# Side-chain recognition of a T9SS C-terminal target domain by a minibinder

The target is the T9SS C-terminal target domain-containing protein of Hymenobacter rubripertinctus.

Target sequence: MGRTVQVPGCQGYYFTVYPNPAQEEVTVASQSAAARLTEARTTVASDFDVTLYNGQGKALRQGRSQNGQLRLNLRGLRPGLYQIRARQGNKWENHQLQITQ

Starting binder sequence: SNNNSSNMSVEDFHNRMVRLLAKDKAAFRQLEAAAEAGDLDRGFEVLRRLAAKYGLSPKETRINIMTLRMALSPKQQKALFKVMLRKAKKLQ

Folding the sequences together gives this model.
Amino acid sequence: MGRTVQVPGCQGYYFTVYPNPAQEEVTVASQSAAARLTEARTTVASDFDVTLYNGQGKALRQGRSQNGQLRLNLRGLRPGLYQIRARQGNKWENHQLQITQ
Amino acid sequence: SNNNSSNMSVEDFHNRMVRLLAKDKAAFRQLEAAAEAGDLDRGFEVLRRLAAKYGLSPKETRINIMTLRMALSPKQQKALFKVMLRKAKKLQ
């Protein structure tokens, strides 16, 4: 009998954001882009935009994914609660992110 | 823009695993057995060990395995292993 190891992360409808809590870096990945790898095809994943906001709604970091994945640098940010917004066309999600350190 | 030049995408990781499975017969058979048994944990452990054996960064391996596990359902994870095996077999 095996035991399931719980993997840290925050799973949404369209995107996954992990680790949460994060220290120096956070990964945002498209679920649809990963799913393409299960279909035995060579396809280019559609990219998406990500913005990291502080608790007052100020945009602090921004990036555009490559191949369905983006890693945001969190160095220089104070510990606290932040928001990550990921958007791909008319699909979007907001994820709360705890930054520690 | 972003400083992402050193990062390995999940697609890059997938392609790297395919190439390694094509040349590492033992790893190929291990992943095949895991996929046939529906043992997803065992399948990802094969990939982790294969990546370590051939010198891929432990950090990049962990992040990409985590992406696949978090972004894919169990059924999709099994399908992923089968796609990797199919592609690796074509490379021989």

All structures, and all verdicts on whether a mutation strengthens, weakens or preserves binding, are computed rather than measured.

1. The modeled complex suggests that N4->K/L72->Q loosens binding relative to the starting binder, which serves as the template until a mutant surpasses it. Binder N4 has no steady target contact, whereas L72, in the loop after helix 4, rests against target A34, A35 and T38. The mutant cannot be placed with confidence. A polar amide plausibly suits this largely nonpolar patch less well than leucine.

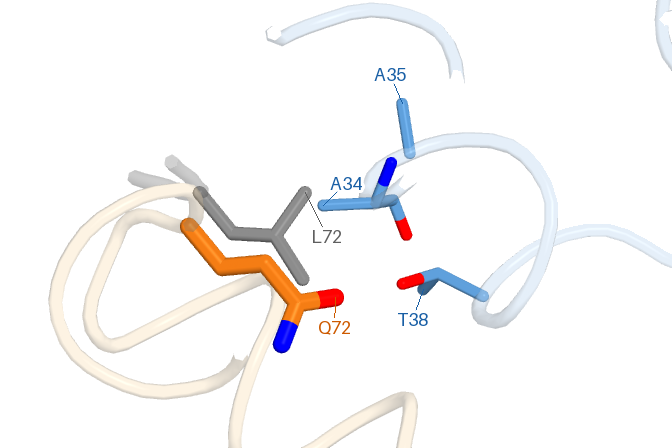
Binder L72->Q beside target A34, A35 and T38, with the old side chain gray, the new one orange and target residues blue. Here and below, any dashes link polar atoms that lie close in one sampled model; the description keeps to bonds found in a majority of the models.

2. For M66->F/L80->F, the predicted outcome is a loss of target engagement. In the template, M66 of helix 4 lies against target Y18, and L80 of helix 5 against target L37. No reliable pose emerges for the mutant. Both sites remain hydrophobic, so the bulk or rigidity of either ring may be the difficulty.

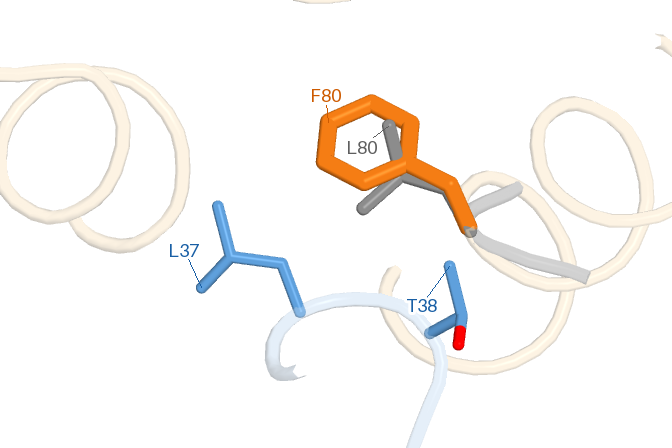
Binder L80->F near target L37 and T38.

3. In the N64->H/M70->L mutant, predicted recognition is about equal to the template's, and neither mutation is kept. Both lie in helix 4, where asparagine and histidine at 64 only graze the target. L70 preserves methionine's backbone hydrogen bond to target Q11 and packing with T16, and adds Y18. Binder M8 and I63, however, lose contacts with target R71, so gains and losses may cancel.

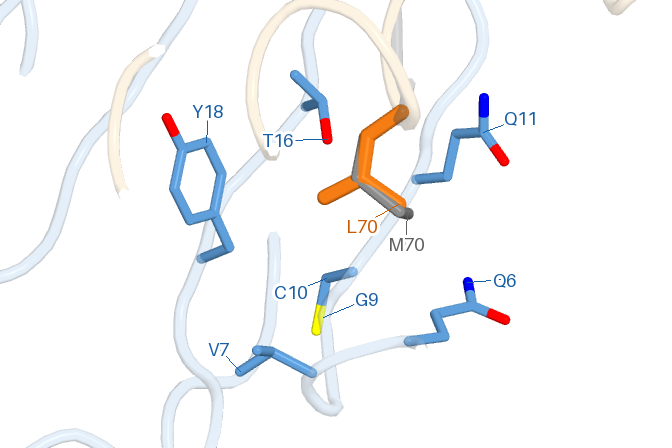
Binder M70->L among target residues including Q11, T16 and Y18.

4. Against the template, S9->D/M66->Q is predicted to make a better binder, and it becomes the new template. In the loop before helix 1, S9 simply leans on target N67, while D9 hydrogen-bonds to it, a natural pairing of carboxylate and amide. Q66 lies against target Y18 as methionine did. The new bond may explain the gain, which comes despite binder N7 and M8 losing contacts with target R71, but the mutations are not tested separately.

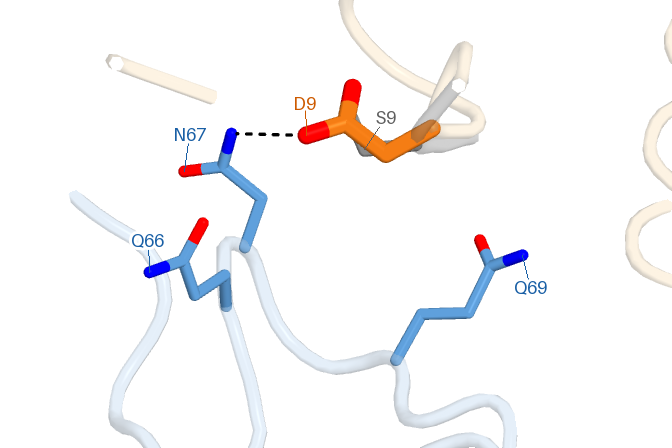
Binder S9->D near target Q66, N67 and Q69.

5. With E11->Q/Q66->L, the binder's predicted affinity falls. In the template, E11 of helix 1 forms a salt bridge with target R36 and touches L37, while Q66 meets target Y18. The mutant's placement is uncertain. Glutamine keeps the shape of glutamate without its charge, so losing the ion pair is a reasonable explanation, though the branched leucine at 66 may contribute.

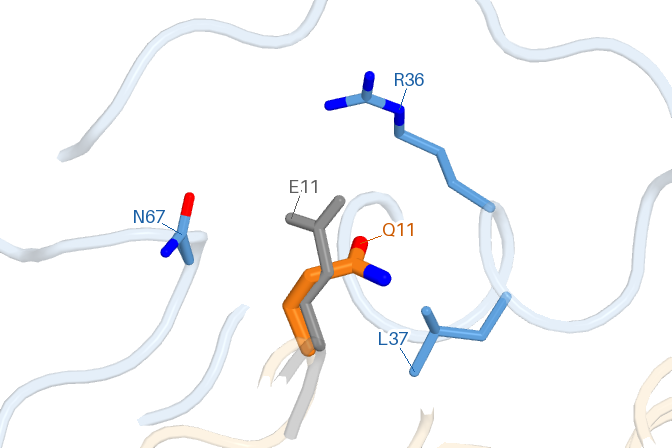
Binder E11->Q near target R36, L37 and N67.

6. Modeling suggests that E11->N/L68->Q weakens binding relative to the template. The shorter, neutral N11 gives up the salt bridge to target R36 and only brushes L37 and T43. In helix 4, L68 has a marginal contact with target L37, and Q68 has no steady one. This result also points to a role for the acid at 11.

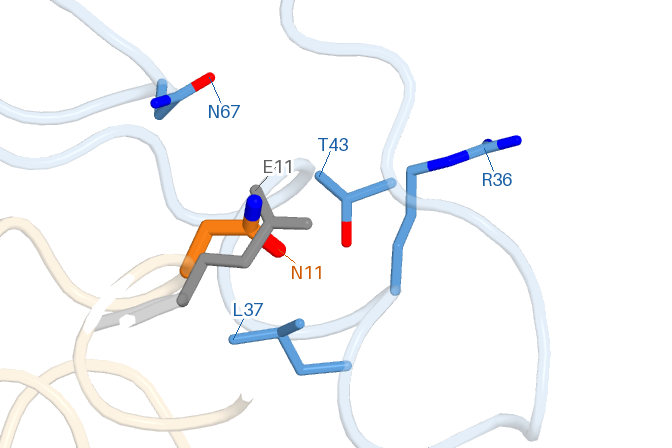
Binder E11->N with target R36, L37, T43 and N67.

7. The computed outcome of V10->L/A26->K is a large improvement in engagement, and both mutations enter the template. Position 26, in helix 2, has no steady target contact before or after. In helix 1, the longer L10 trades valine's contact with target L37 for A33 and A34, keeping the backbone hydrogen bond to Q69. The binder shifts: its E11 bonds to target N67, K59 pairs with E25 and I63 meets T27, while its T67 loses hydrogen bonds to Y18. Leucine's fit against the alanines probably encourages this seating, although an indirect effect of K26 is not excluded.

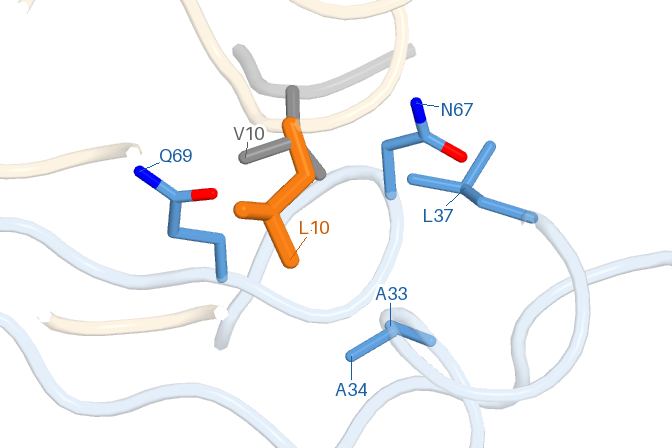
Binder V10->L with target A33, A34, L37, N67 and Q69.

8. In the H14->R/Q76->N mutant, modeled recognition is far poorer than in the template. R14, in helix 1, retains histidine's packing with target L37 and adds a hydrogen bond to its backbone. Position 76, in helix 5, stays peripheral. The binder shifts again, and its E11 loses the bond to target N67. Accommodating arginine may disturb the seating, but the contacts do not clearly account for so large a loss.

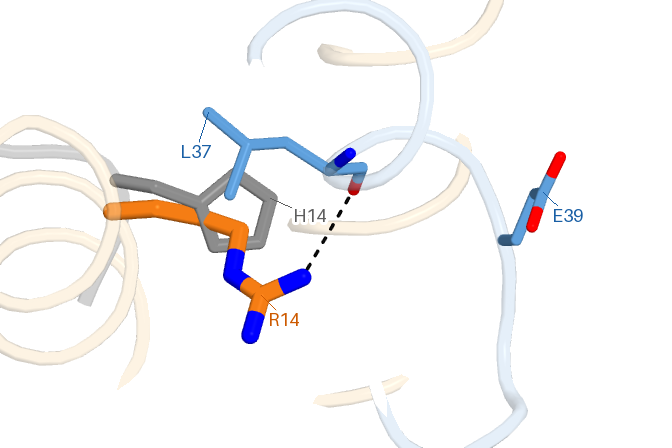
Binder H14->R beside target L37 and E39.

9. Relative to the template, E60->D/T67->I is predicted to yield a stronger binder, and both helix 4 mutations are carried forward. D60 preserves the salt bridge to target R71 with a shorter side chain. Binder T67, no longer bonded to target Y18, only skims the target's strands, whereas I67 packs against T27 and A29. Binder N64 also gains a hydrogen bond to target Q69. Exchanging an underused hydroxyl for hydrocarbon plausibly fills this site better, though D60 may share the credit.

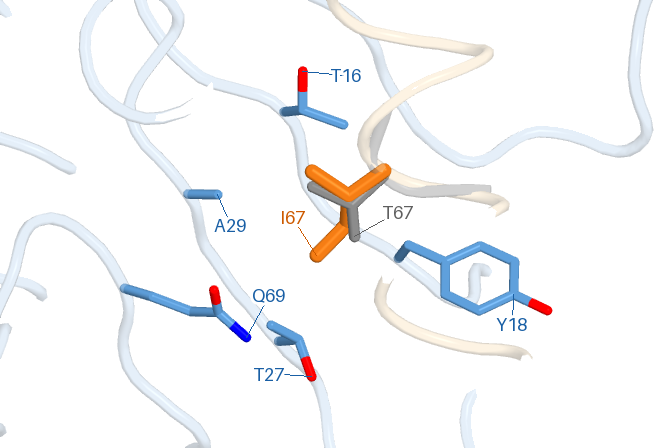
Binder T67->I with target T16, Y18, T27, A29 and Q69.

10. When the binder carries D9->F/E11->P, its predicted affinity falls sharply. F9 spreads across target Q66, N67, Q69 and R71 but cannot make aspartate's hydrogen bond to N67. P11 touches target N67, having lost both glutamate's bond to it and the salt bridge to R36. Binder L10 also leaves target A33. Broader packing appears a poor substitute for matched polar groups here, and proline may further constrain the start of helix 1.

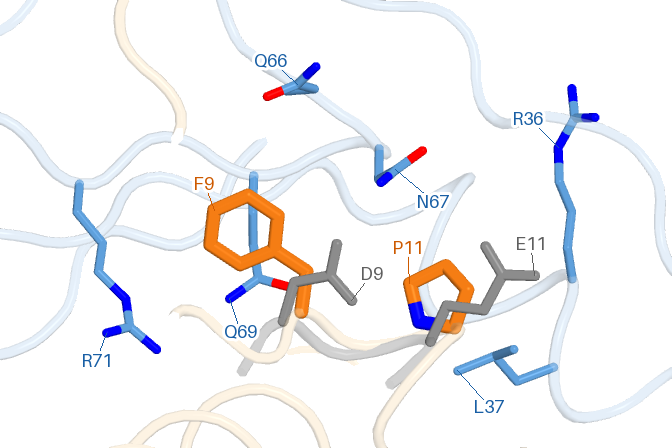
Binder D9->F/E11->P with target R36, L37, Q66, N67, Q69 and R71.

11. The modeled complex indicates that I63->F/K87->Q greatly loosens binding compared with the template. I63, in helix 4, contacts target Y18 and T27; F63 keeps Y18 but exchanges T27 for P19. Position 87 loses only a glancing contact with target A40. Binder L10 and E11 lose contacts with target A33 and N67, respectively, suggesting that the larger ring unsettles distant parts of the interface.

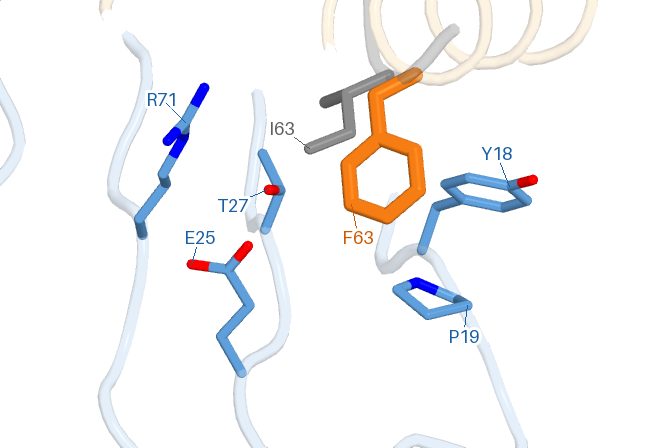
Binder I63->F with target Y18, P19, E25, T27 and R71.

12. For L72->F/V83->A, the predicted outcome is a large loss of engagement, with no dependable pose. Both original residues grip the target's helical segment, L72 at A34, A35 and T38, and V83, from helix 5, at T38 and neighboring E39. Phenylalanine may crowd the first site while alanine underfills the second.

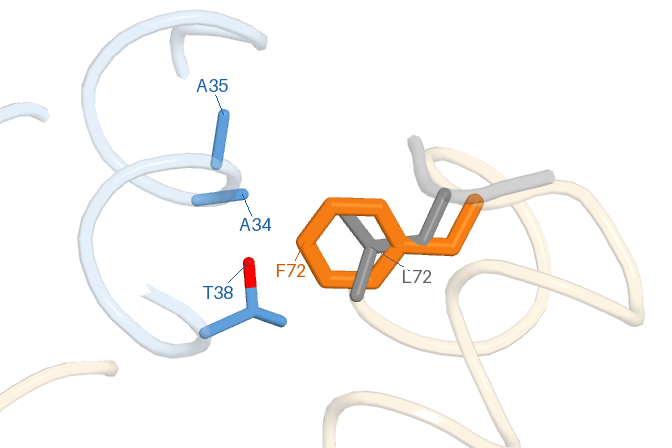
Binder L72->F beside target A34, A35 and T38.

13. In the R69->H/L72->M mutant, recognition is computed to be much poorer than in the template. R69, in helix 4, just reaches target Q6, and H69 has no steady contact. M72 holds target A34 and T38 but loses A35, while binder A79 gains T38. These modest changes do not fully explain the result. Still, glutamine, phenylalanine and methionine at 72 all accompany losses, hinting that leucine's shape matters as well as its hydrophobicity.

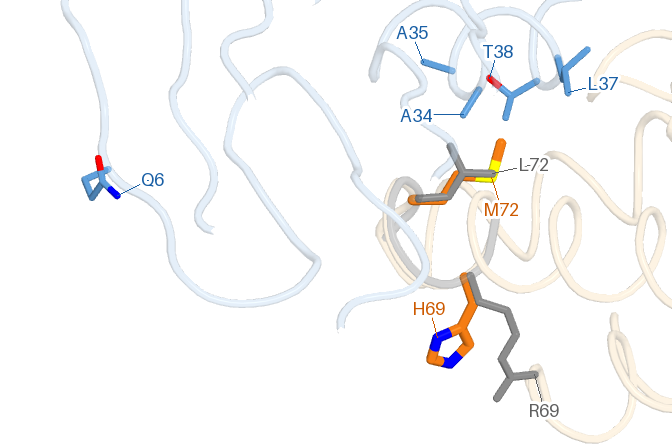
Binder R69->H/L72->M with target Q6, A34, A35, L37 and T38.

14. Against the template, K59->E/A71->F is predicted to leave a far poorer binder. Reversing the charge at 59, in helix 4, removes the salt bridge to target E25, along with an unfavorable approach to target R71. At the end of that helix, binder A71 barely meets the target, while F71 presses against Y14, F15, T16, S30, Q31 and A34. Its neighbors M70 and L72 lose target T16 and A35, respectively. The lost ion pair, crowding by the ring, or both may be responsible.

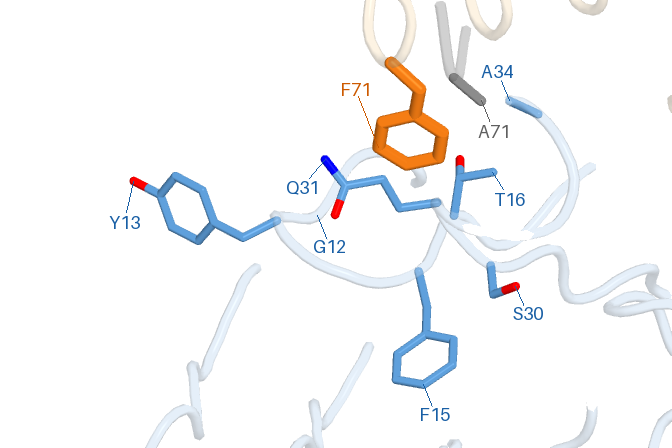
Binder A71->F among target residues including F15, T16, S30, Q31 and A34.

15. With L10->S/D60->Q, predicted affinity drops steeply. S10 keeps the backbone bond to target Q69 and adds a further hydrogen bond to it, but abandons A33 and A34. Neutral Q60 loses the salt bridge and scarcely reaches target R71. Binder K59 and I63 also part from target E25 and T27. The added bond apparently cannot repay the lost packing and ion pairs.

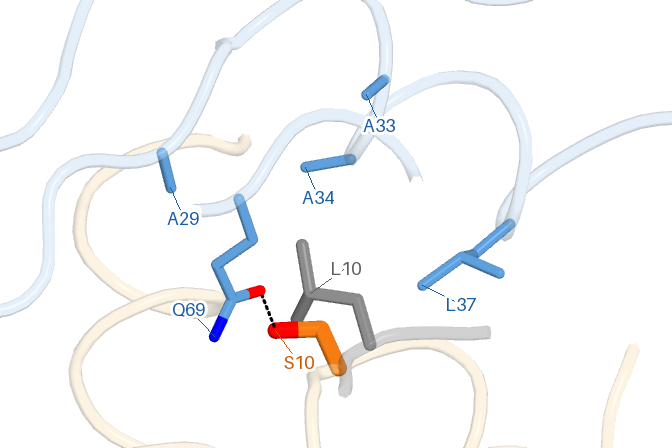
Binder L10->S with target A29, A33, A34, L37 and Q69.

16. The model suggests that N7->D/A71->Q markedly weakens binding relative to the template. In the N-terminal loop, D7 converts a hydrogen bond with target R71 into a salt bridge but approaches the like-charged target E25. Binder Q71 hydrogen-bonds to target T16 and to the backbone around A29 to A34. Meanwhile, binder E11 and N64 lose their bonds to target N67 and Q69. As with phenylalanine, a larger residue at 71 may gain local contacts at its neighbors' expense, though repulsion at D7 could also contribute.

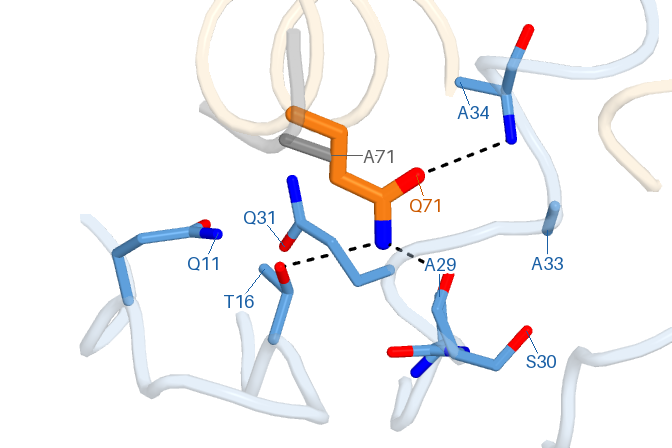
Binder A71->Q among target residues including T16, A29, S30, Q31 and A34.

The best design overall is mutant 9, which carries S9->D/V10->L/A26->K/E60->D/M66->Q/T67->I. It is predicted to bind far better than the starting binder, and its interface is modeled with confidence.

Final binder sequence: SNNNSSNMDLEDFHNRMVRLLAKDKKAFRQLEAAAEAGDLDRGFEVLRRLAAKYGLSPKDTRINIQILRMALSPKQQKALFKVMLRKAKKLQ

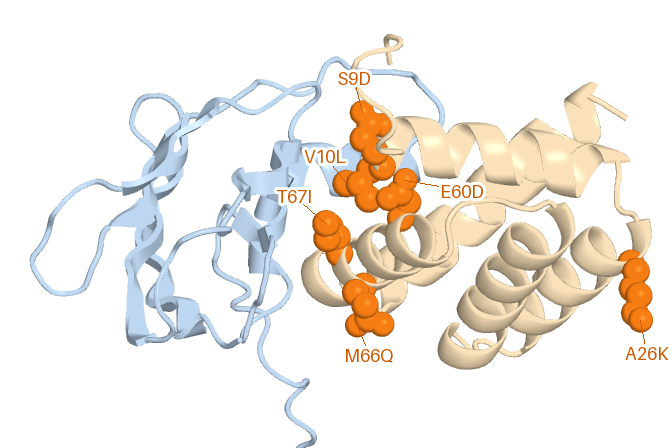
The final complex, with the target pale blue, the binder pale orange and side chains that differ from the start shown as orange spheres.

Against this target, the predictions favor medium-sized aliphatic side chains on two surfaces. The target's helical segment takes leucine at binder 10 against A33 and A34, leucine at 72 against A34, A35 and T38, and support from binder H14, L80 and V83. The target's strands take isoleucine at binder 63 and 67 against Y18, T27 and A29, with glutamine at 66 and methionine, or apparently leucine, at 70.

Around this packing, the favored designs match charges and hydrogen bonds. Binder D9 and E11 address target N67, E11 also pairs with target R36, binder K59 with target E25, and an acid at binder 60 with target R71.

The predictions disfavor removing those charges, enlarging binder A71, replacing L72, and introducing phenylalanine at the interface positions tried. Since the mutations come in pairs, each preference is an inference. The recurring lesson is that extra contacts at one residue can accompany weaker predicted binding when established contacts elsewhere are lost.